The starting design is a 63-residue helical minibinder that rests its second and third helices against an SRPBCC domain-containing protein from Bacteroidota.

Target sequence: MKVISKSIEIAAPKERIWDVLLKDKYGRIWMDIFSPGSHALTDWELGSKVIFTDGSGGGIFGRIIMKEPYKIISVEYDGLLKNNLEDTTSEEAKPWIGTHETYKLTEKENKTLLEIESDMIDDYYDMMAEHWDKALLKIEELAISA

Starting binder: GEEEELARVKKMSNFEQLGFFWKRLKENGVSNDSFDKLSQMQKEGKSAEEIYKELIKFIREAQ

Backbone model:
């Protein structure tokens, strides 16, 4: 298990970037980088369930463990989706249990720093790190033009 | 063989397929450009069979 740590400075207010990160209409665009059809099923409230799914039966699910509006949101994962069923017990799912994904915004002057940290299985680290690079550029594009 | 492997790939989710393609290309020393092509084909809605044939082509070309 490794940690992907990436950042991008975006010429947009933190409130706009927060909307791009959390609103379904934007999420369906930038999450598509990771897998076609990817989106989040959640109300993004502290303690609520979150499911990231690609609509083809796969995904990952967990809970919102930290939320400070326009500053930080963090997910702790509880398992995978396989064939639209929650999987918390397989050898594939077990390494994901207790892992985290965090988005953090820091606004300074006329720009906002977006930082992501994502726990990642070693086998997928390079692929997912590359996908995050592309996703961050898409998030920037959406934030500037929204 | 390839027939059995394709049958397994057809049962995978989109993300599982991408992970499978990535791993197969890395194991055979194939470039990230080839992975990007397969990923784009999936995004365009190409069939699992069509994408799998392209994967095998890339692997054979790298040998």

Nothing here comes from a binding experiment: the structures and the effects of edits are all predictions.

Where helix 2 begins, binder S13, N14 and F15 meet the target loops carrying S35, P36, D54 and S56. Further along, binder L18 lies against target S35, and binder W22 against target D126 and M127. From helix 3, binder N32, F35 and D36 face the target helix bearing M127, E130, H131 and K134, while binder Q42 touches target P36. Each variant is made from, and compared with, the best design so far, called the template.

## Variant 1: Q40->L

With Q40->L, the binder may well bind the target much as before, according to the prediction. This helix 3 position makes no lasting contact with the target as either glutamine or leucine, so the added hydrophobic surface probably has nothing to bury itself against. The template keeps Q40.

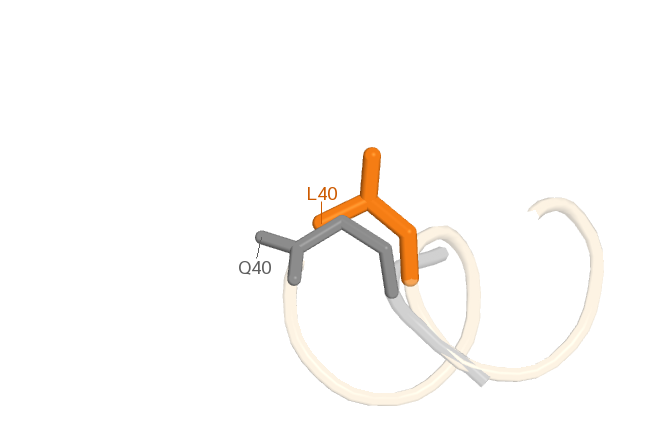
Binder edit Q40->L, with the old side chain gray and the new one orange; target residues, blue in the close-ups, are too distant to appear here. Dashes in these pictures mark polar contacts in a single prediction; the text goes by what most predictions agree on, which may be fewer bonds.

## Variant 2: F15->H

Bottom line on F15->H: far poorer predicted binding. Binder F15, on helix 2, nestles against target S35, M127 and M128, and its backbone hydrogen-bonds to target S35 and D54. With histidine, the binder cannot be placed reliably. A smaller, more polar ring is probably a poor partner for the two methionines. F15 stays.

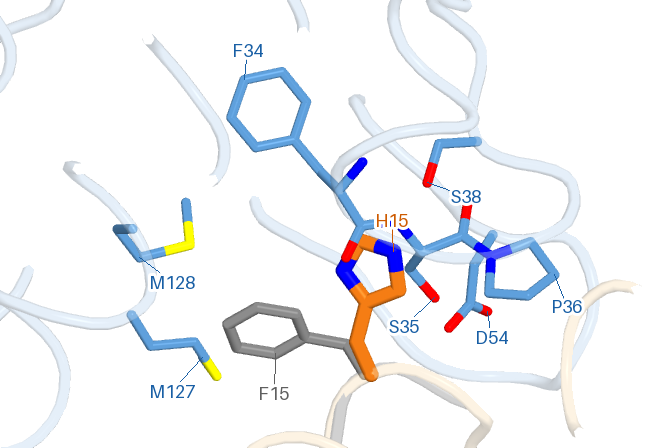
F15->H laid onto the template's pose, among target residues including S35, D54, M127 and M128.

## Variant 3: N14->M

Under N14->M, predicted binding to the target is much worse. Binder N14 hydrogen-bonds to the backbone of target P36, while its own backbone bonds to target D54 and S56. The variant has no dependable binding pose. Methionine's side chain cannot donate a hydrogen bond, which may loosen this end of helix 2 from the target loops. The edit is dropped.

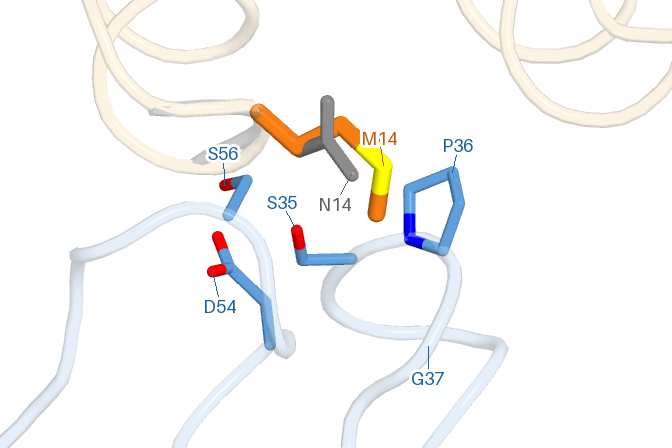
N14->M superimposed on the template's pose, near target P36, D54 and S56.

## Variant 4: K10->M

The K10->M change seems to help predicted binding. The position lies on binder helix 1, and neither lysine nor methionine keeps in contact with the target, so the contacts do not explain the gain. An effect on the binder's own fold is possible. M10 joins the template.

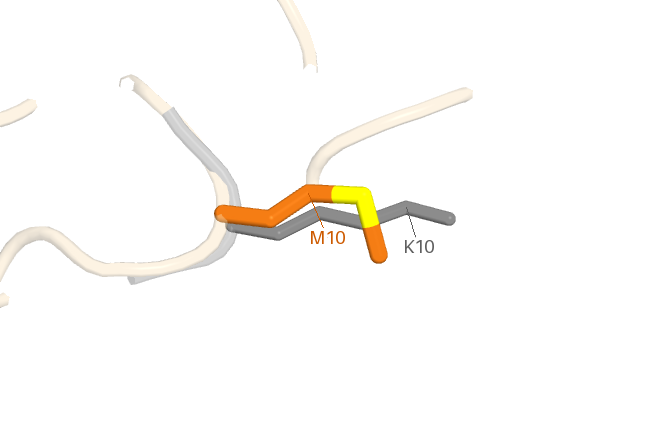
K10->M on the binder, with no target residue near enough to draw.

## Variant 5: F35->L

With F35->L, the binder is expected to bind about as well as the template. Binder F35, on helix 3, touches target M127 and H131, whereas leucine reaches only the methionine. Elsewhere, binder N14 gains contact with target S56 and binder Q42 loses target P36. Covering the methionine with a hydrophobic side chain may be enough to match phenylalanine. The template is unchanged.

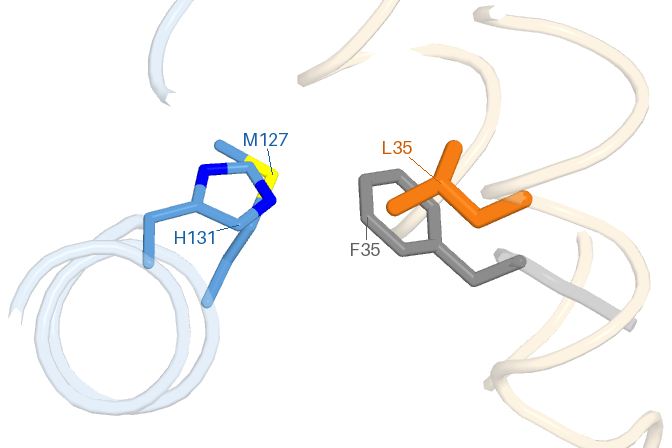
F35->L beside target M127 and H131.

## Variant 6: S13->N

Bottom line on S13->N: poorer computed binding. Binder S13, in the loop before helix 2, only grazes target D54, S56, G57 and G58. With asparagine, the binder's placement becomes uncertain. The larger side chain may fit badly beside this target loop, though such light contacts leave the cause open. S13 stays.

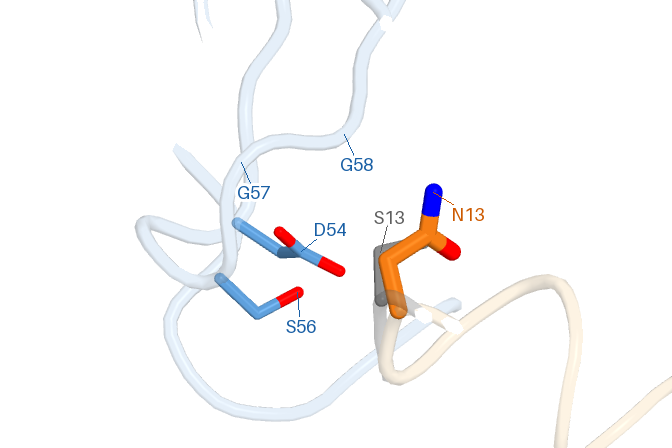
S13->N next to target D54, S56, G57 and G58.

## Variant 7: D36->E

Under D36->E, modelled binding is essentially unaffected. On binder helix 3, both acids form a salt bridge with target K134, and both sit near the like charge of target E130. The site appears to tolerate an extra methylene when the charge is preserved. The template keeps D36.

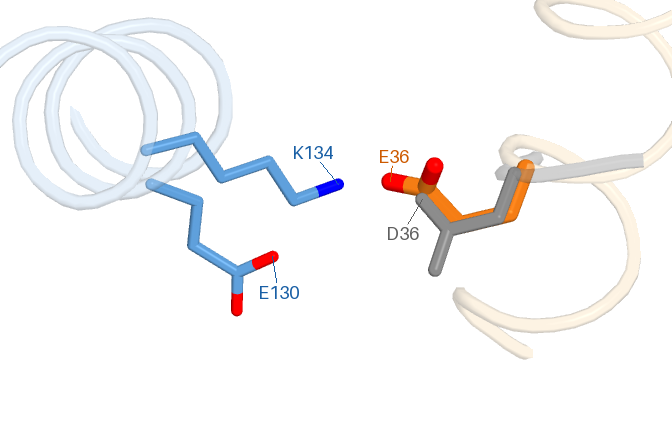
D36->E with target E130 and K134.

## Variant 8: F35->Y

The F35->Y change seems to improve predicted binding. Tyrosine still lies against target M127, and it forms a hydrogen bond with target H131, which phenylalanine simply touches. Binder S13 also gains a hydrogen bond to target D54. A ring tipped with a hydroxyl plausibly serves both the nonpolar methionine and the polar histidine, as neither phenylalanine nor leucine can. Y35 is carried forward with M10.

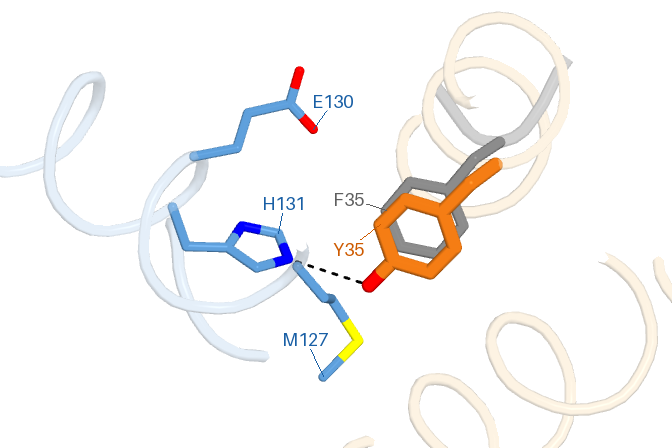
F35->Y facing target M127, E130 and H131.

## Variant 9: W22->Y

With W22->Y, the binder is predicted to bind the target far less avidly. Binder W22, on helix 2, hydrogen-bonds to the backbone of target D123 and covers target Y124, D126 and M127. Tyrosine keeps the last two, and trades the others for packing and a hydrogen bond with target E130.

The contacts also shift further away. Binder S13 lets go of target D54 and S56, and binder N14 loses its bond to target P36. New contacts form from binder N14, F15 and K26 to target S56, Y124 and D126, respectively. In this template, the losses at the loops may outweigh those gains. The edit is dropped.

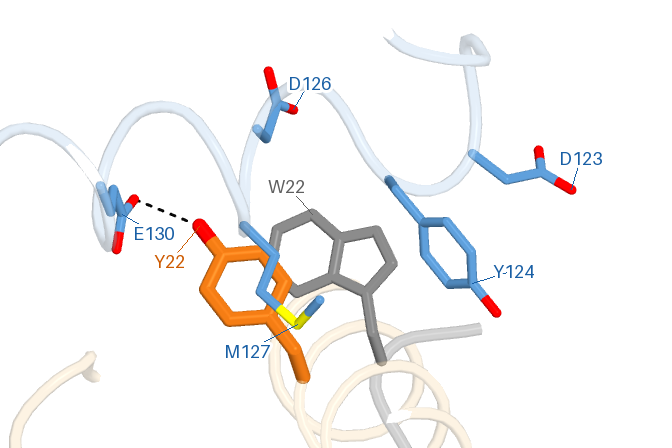
W22->Y against target D123, Y124, D126, M127 and E130.

## Variant 10: N14->L

Bottom line on N14->L: much poorer predicted binding. Leucine rests against target P36 and S56 and keeps the backbone bond to the serine, but asparagine's hydrogen bonds to target P36 and D54 are gone. Binder S13 also loses its bond to target D54. Together with the methionine result, this suggests that hydrophobic contact cannot replace the polar network here. N14 stays.

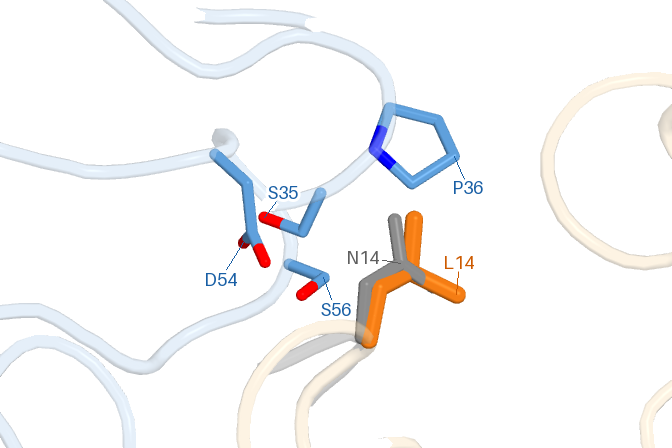
N14->L among target S35, P36, D54 and S56.

## Variant 11: N14->M, F15->L and W22->Y

Under N14->M, F15->L and W22->Y together, computed binding is far worse. In the template, binder N14 and F15 hydrogen-bond to the target loops, and binder W22 spans target D123, Y124, D126 and M127. With all three replaced, no trustworthy pose emerges. N14->M and W22->Y each hurt alone in earlier variants, and the share due to F15->L cannot be separated. None is kept.

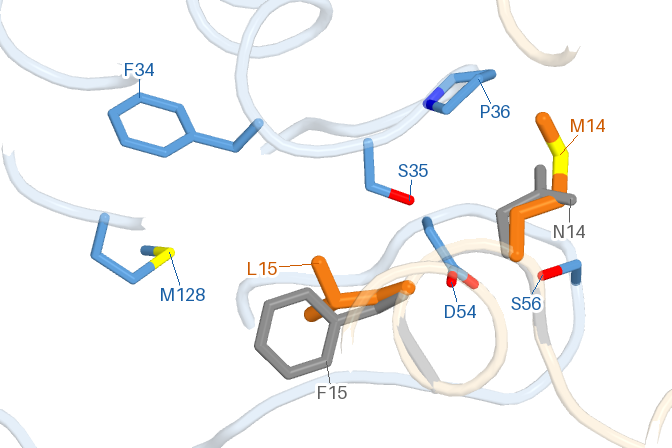
F15->L and N14->M laid onto the template's pose, with target F34, S35, P36, D54, S56 and M128.

## Variant 12: F15->V

The F15->V change seems to hurt predicted binding badly. Binder F15 here lies against target S35 and makes backbone hydrogen bonds to target S35 and D54, while the valine variant cannot be positioned with confidence. Valine is short, branched near the backbone and less suited to helices. Since histidine also fares poorly, the site probably needs both size and hydrophobicity. F15 stays.

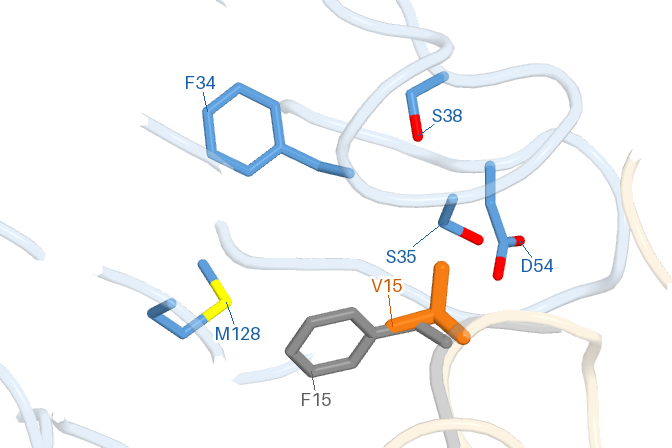
F15->V superimposed on the template's pose, near target F34, S35, S38, D54 and M128.

## Variant 13: D36->I

With D36->I, the binder may well bind much less avidly, going by the prediction. Isoleucine cannot replace aspartate's salt bridge to target K134, and the binding pose becomes unreliable. Any relief from repulsion by target E130 appears too small to compensate. Glutamate's tolerance at this position points to the negative charge as the useful feature. D36 stays.

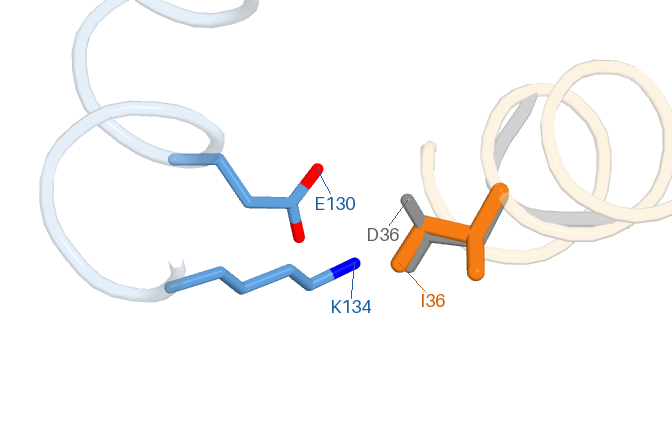
D36->I laid onto the template's pose, beside target E130 and K134.

## Variant 14: S39->F

Bottom line on S39->F: greatly improved predicted binding. Binder S39, on helix 3, scarcely reaches target H131, whereas phenylalanine settles against target I33, S35 and P36. The ring probably fills space that serine leaves empty, burying the nonpolar surfaces of the isoleucine and proline.

Binder N14, F15 and W22 also gain contact with target S56, Y124 and E130, respectively. In exchange, binder S13 loses target D54 and S56, and binder N14 no longer packs against target P36, though their hydrogen bond remains. F39 enters the template.

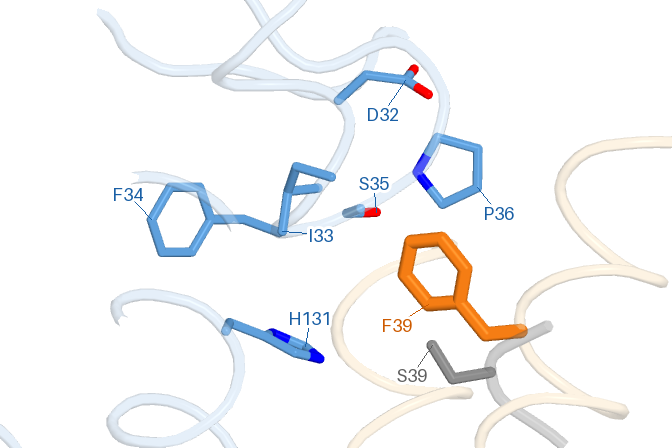
S39->F with target D32, I33, F34, S35, P36 and H131.

## Variant 15: N14->E, Y35->G and D36->N

Under N14->E, Y35->G and D36->N, modelled binding is much worse, and no convincing pose is found. Glutamate cannot donate asparagine's hydrogen bond to target P36. Glycine removes the ring that engages target M127 and H131, and a neutral asparagine cannot keep the salt bridge to target K134. Any of these could contribute, and the variant does not tell them apart. The template is unchanged.

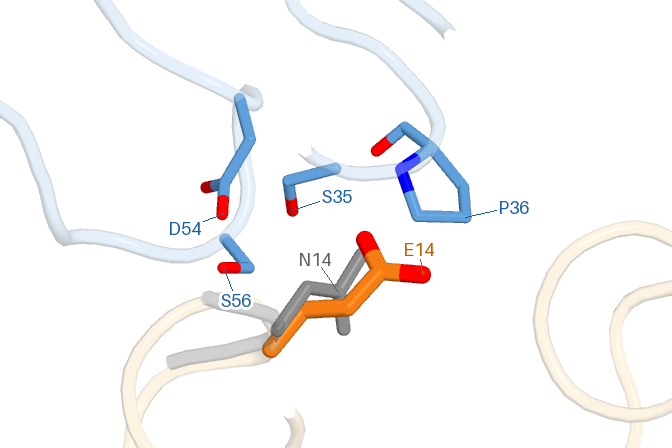
N14->E, with the variant superimposed on the template's pose, near target S35, P36, D54 and S56.

## Variant 16: L18->D

The L18->D change seems to do serious harm to predicted binding. Binder L18, on helix 2, leans on target S35, and aspartate hydrogen-bonds to that serine instead. Binder N14 gains contacts with target D54, as does binder Y35 with target H131, but binder F15 loses target Y124 and M127. The likely costs are stripping water from a charged group and disturbing the neighboring hydrophobic contacts. L18 stays.

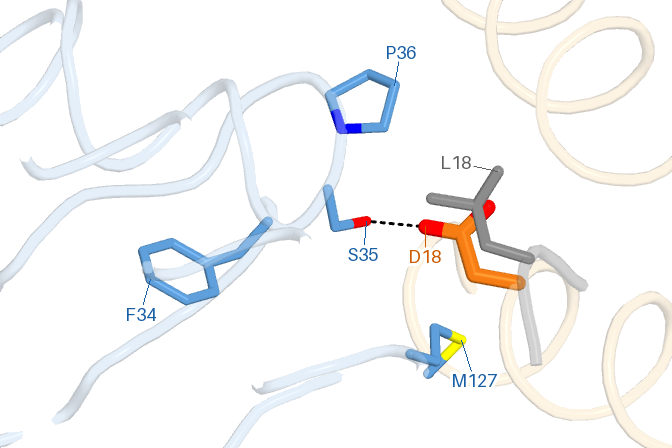
L18->D among target F34, S35, P36 and M127.

## Variant 17: F20->V, F21->Y and W22->Y

With F20->V, F21->Y and W22->Y, the binder is expected to bind the target more avidly. Positions 20 and 21 on binder helix 2 have no persistent target contact before or after. Binder Y22 keeps tryptophan's contacts with target D126, M127 and E130 and adds a hydrogen bond to the glutamate. Binder Y35 also gains packing against target H131.

W22->Y alone is very costly in variant 9, but the setting differs. This template has F39, and its tryptophan already lacks the contacts with target D123 and Y124, so there may be less to lose. The two neighboring edits could also adjust how the helix sits. No single edit can take the credit, and all three are kept.

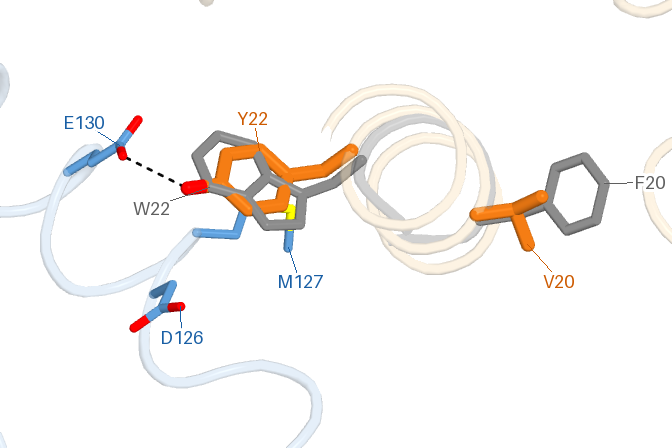
W22->Y and F20->V, shown with target D126, M127 and E130.

## The final design and what the target wants

Variant 17 is the best design overall, with far better predicted binding than the start. It carries K10->M, F20->V, F21->Y, W22->Y, F35->Y and S39->F.

Final binder: GEEEELARVMKMSNFEQLGVYYKRLKENGVSNDSYDKLFQMQKEGKSAEEIYKELIKFIREAQ

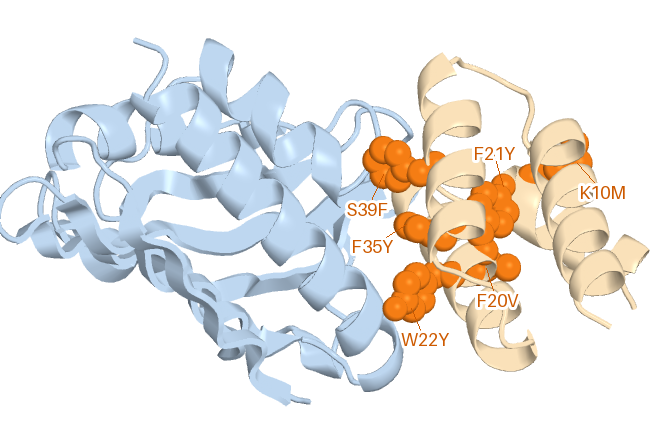
The final complex, with the target pale blue, the binder pale orange and the side chains that differ from the start as orange spheres.

On binder helix 2, the predictions favor asparagine at 14 to hydrogen-bond with the backbone of target P36, a large hydrophobic ring at 15 against target Y124, M127 and M128, and leucine at 18 over target S35. Binder position 22 presents an aromatic ring to target D126, M127 and E130, and the choice between tryptophan and tyrosine depends on the rest of the design.

On binder helix 3, they favor tyrosine at 35 for target M127 and H131, either acid at 36 for target K134, and phenylalanine at 39 over target I33, S35 and P36. The final model also has salt bridges from binder E16, K26 and K43 to target K82, D126 and D32, respectively, and a hydrogen bond from binder N32 to target E130, though no variant tests these.

The binder edits that the predictions discourage are hydrophobic replacements at 14 or 36, smaller or more polar side chains at 15, aspartate at 18 and, less severely, asparagine at 13.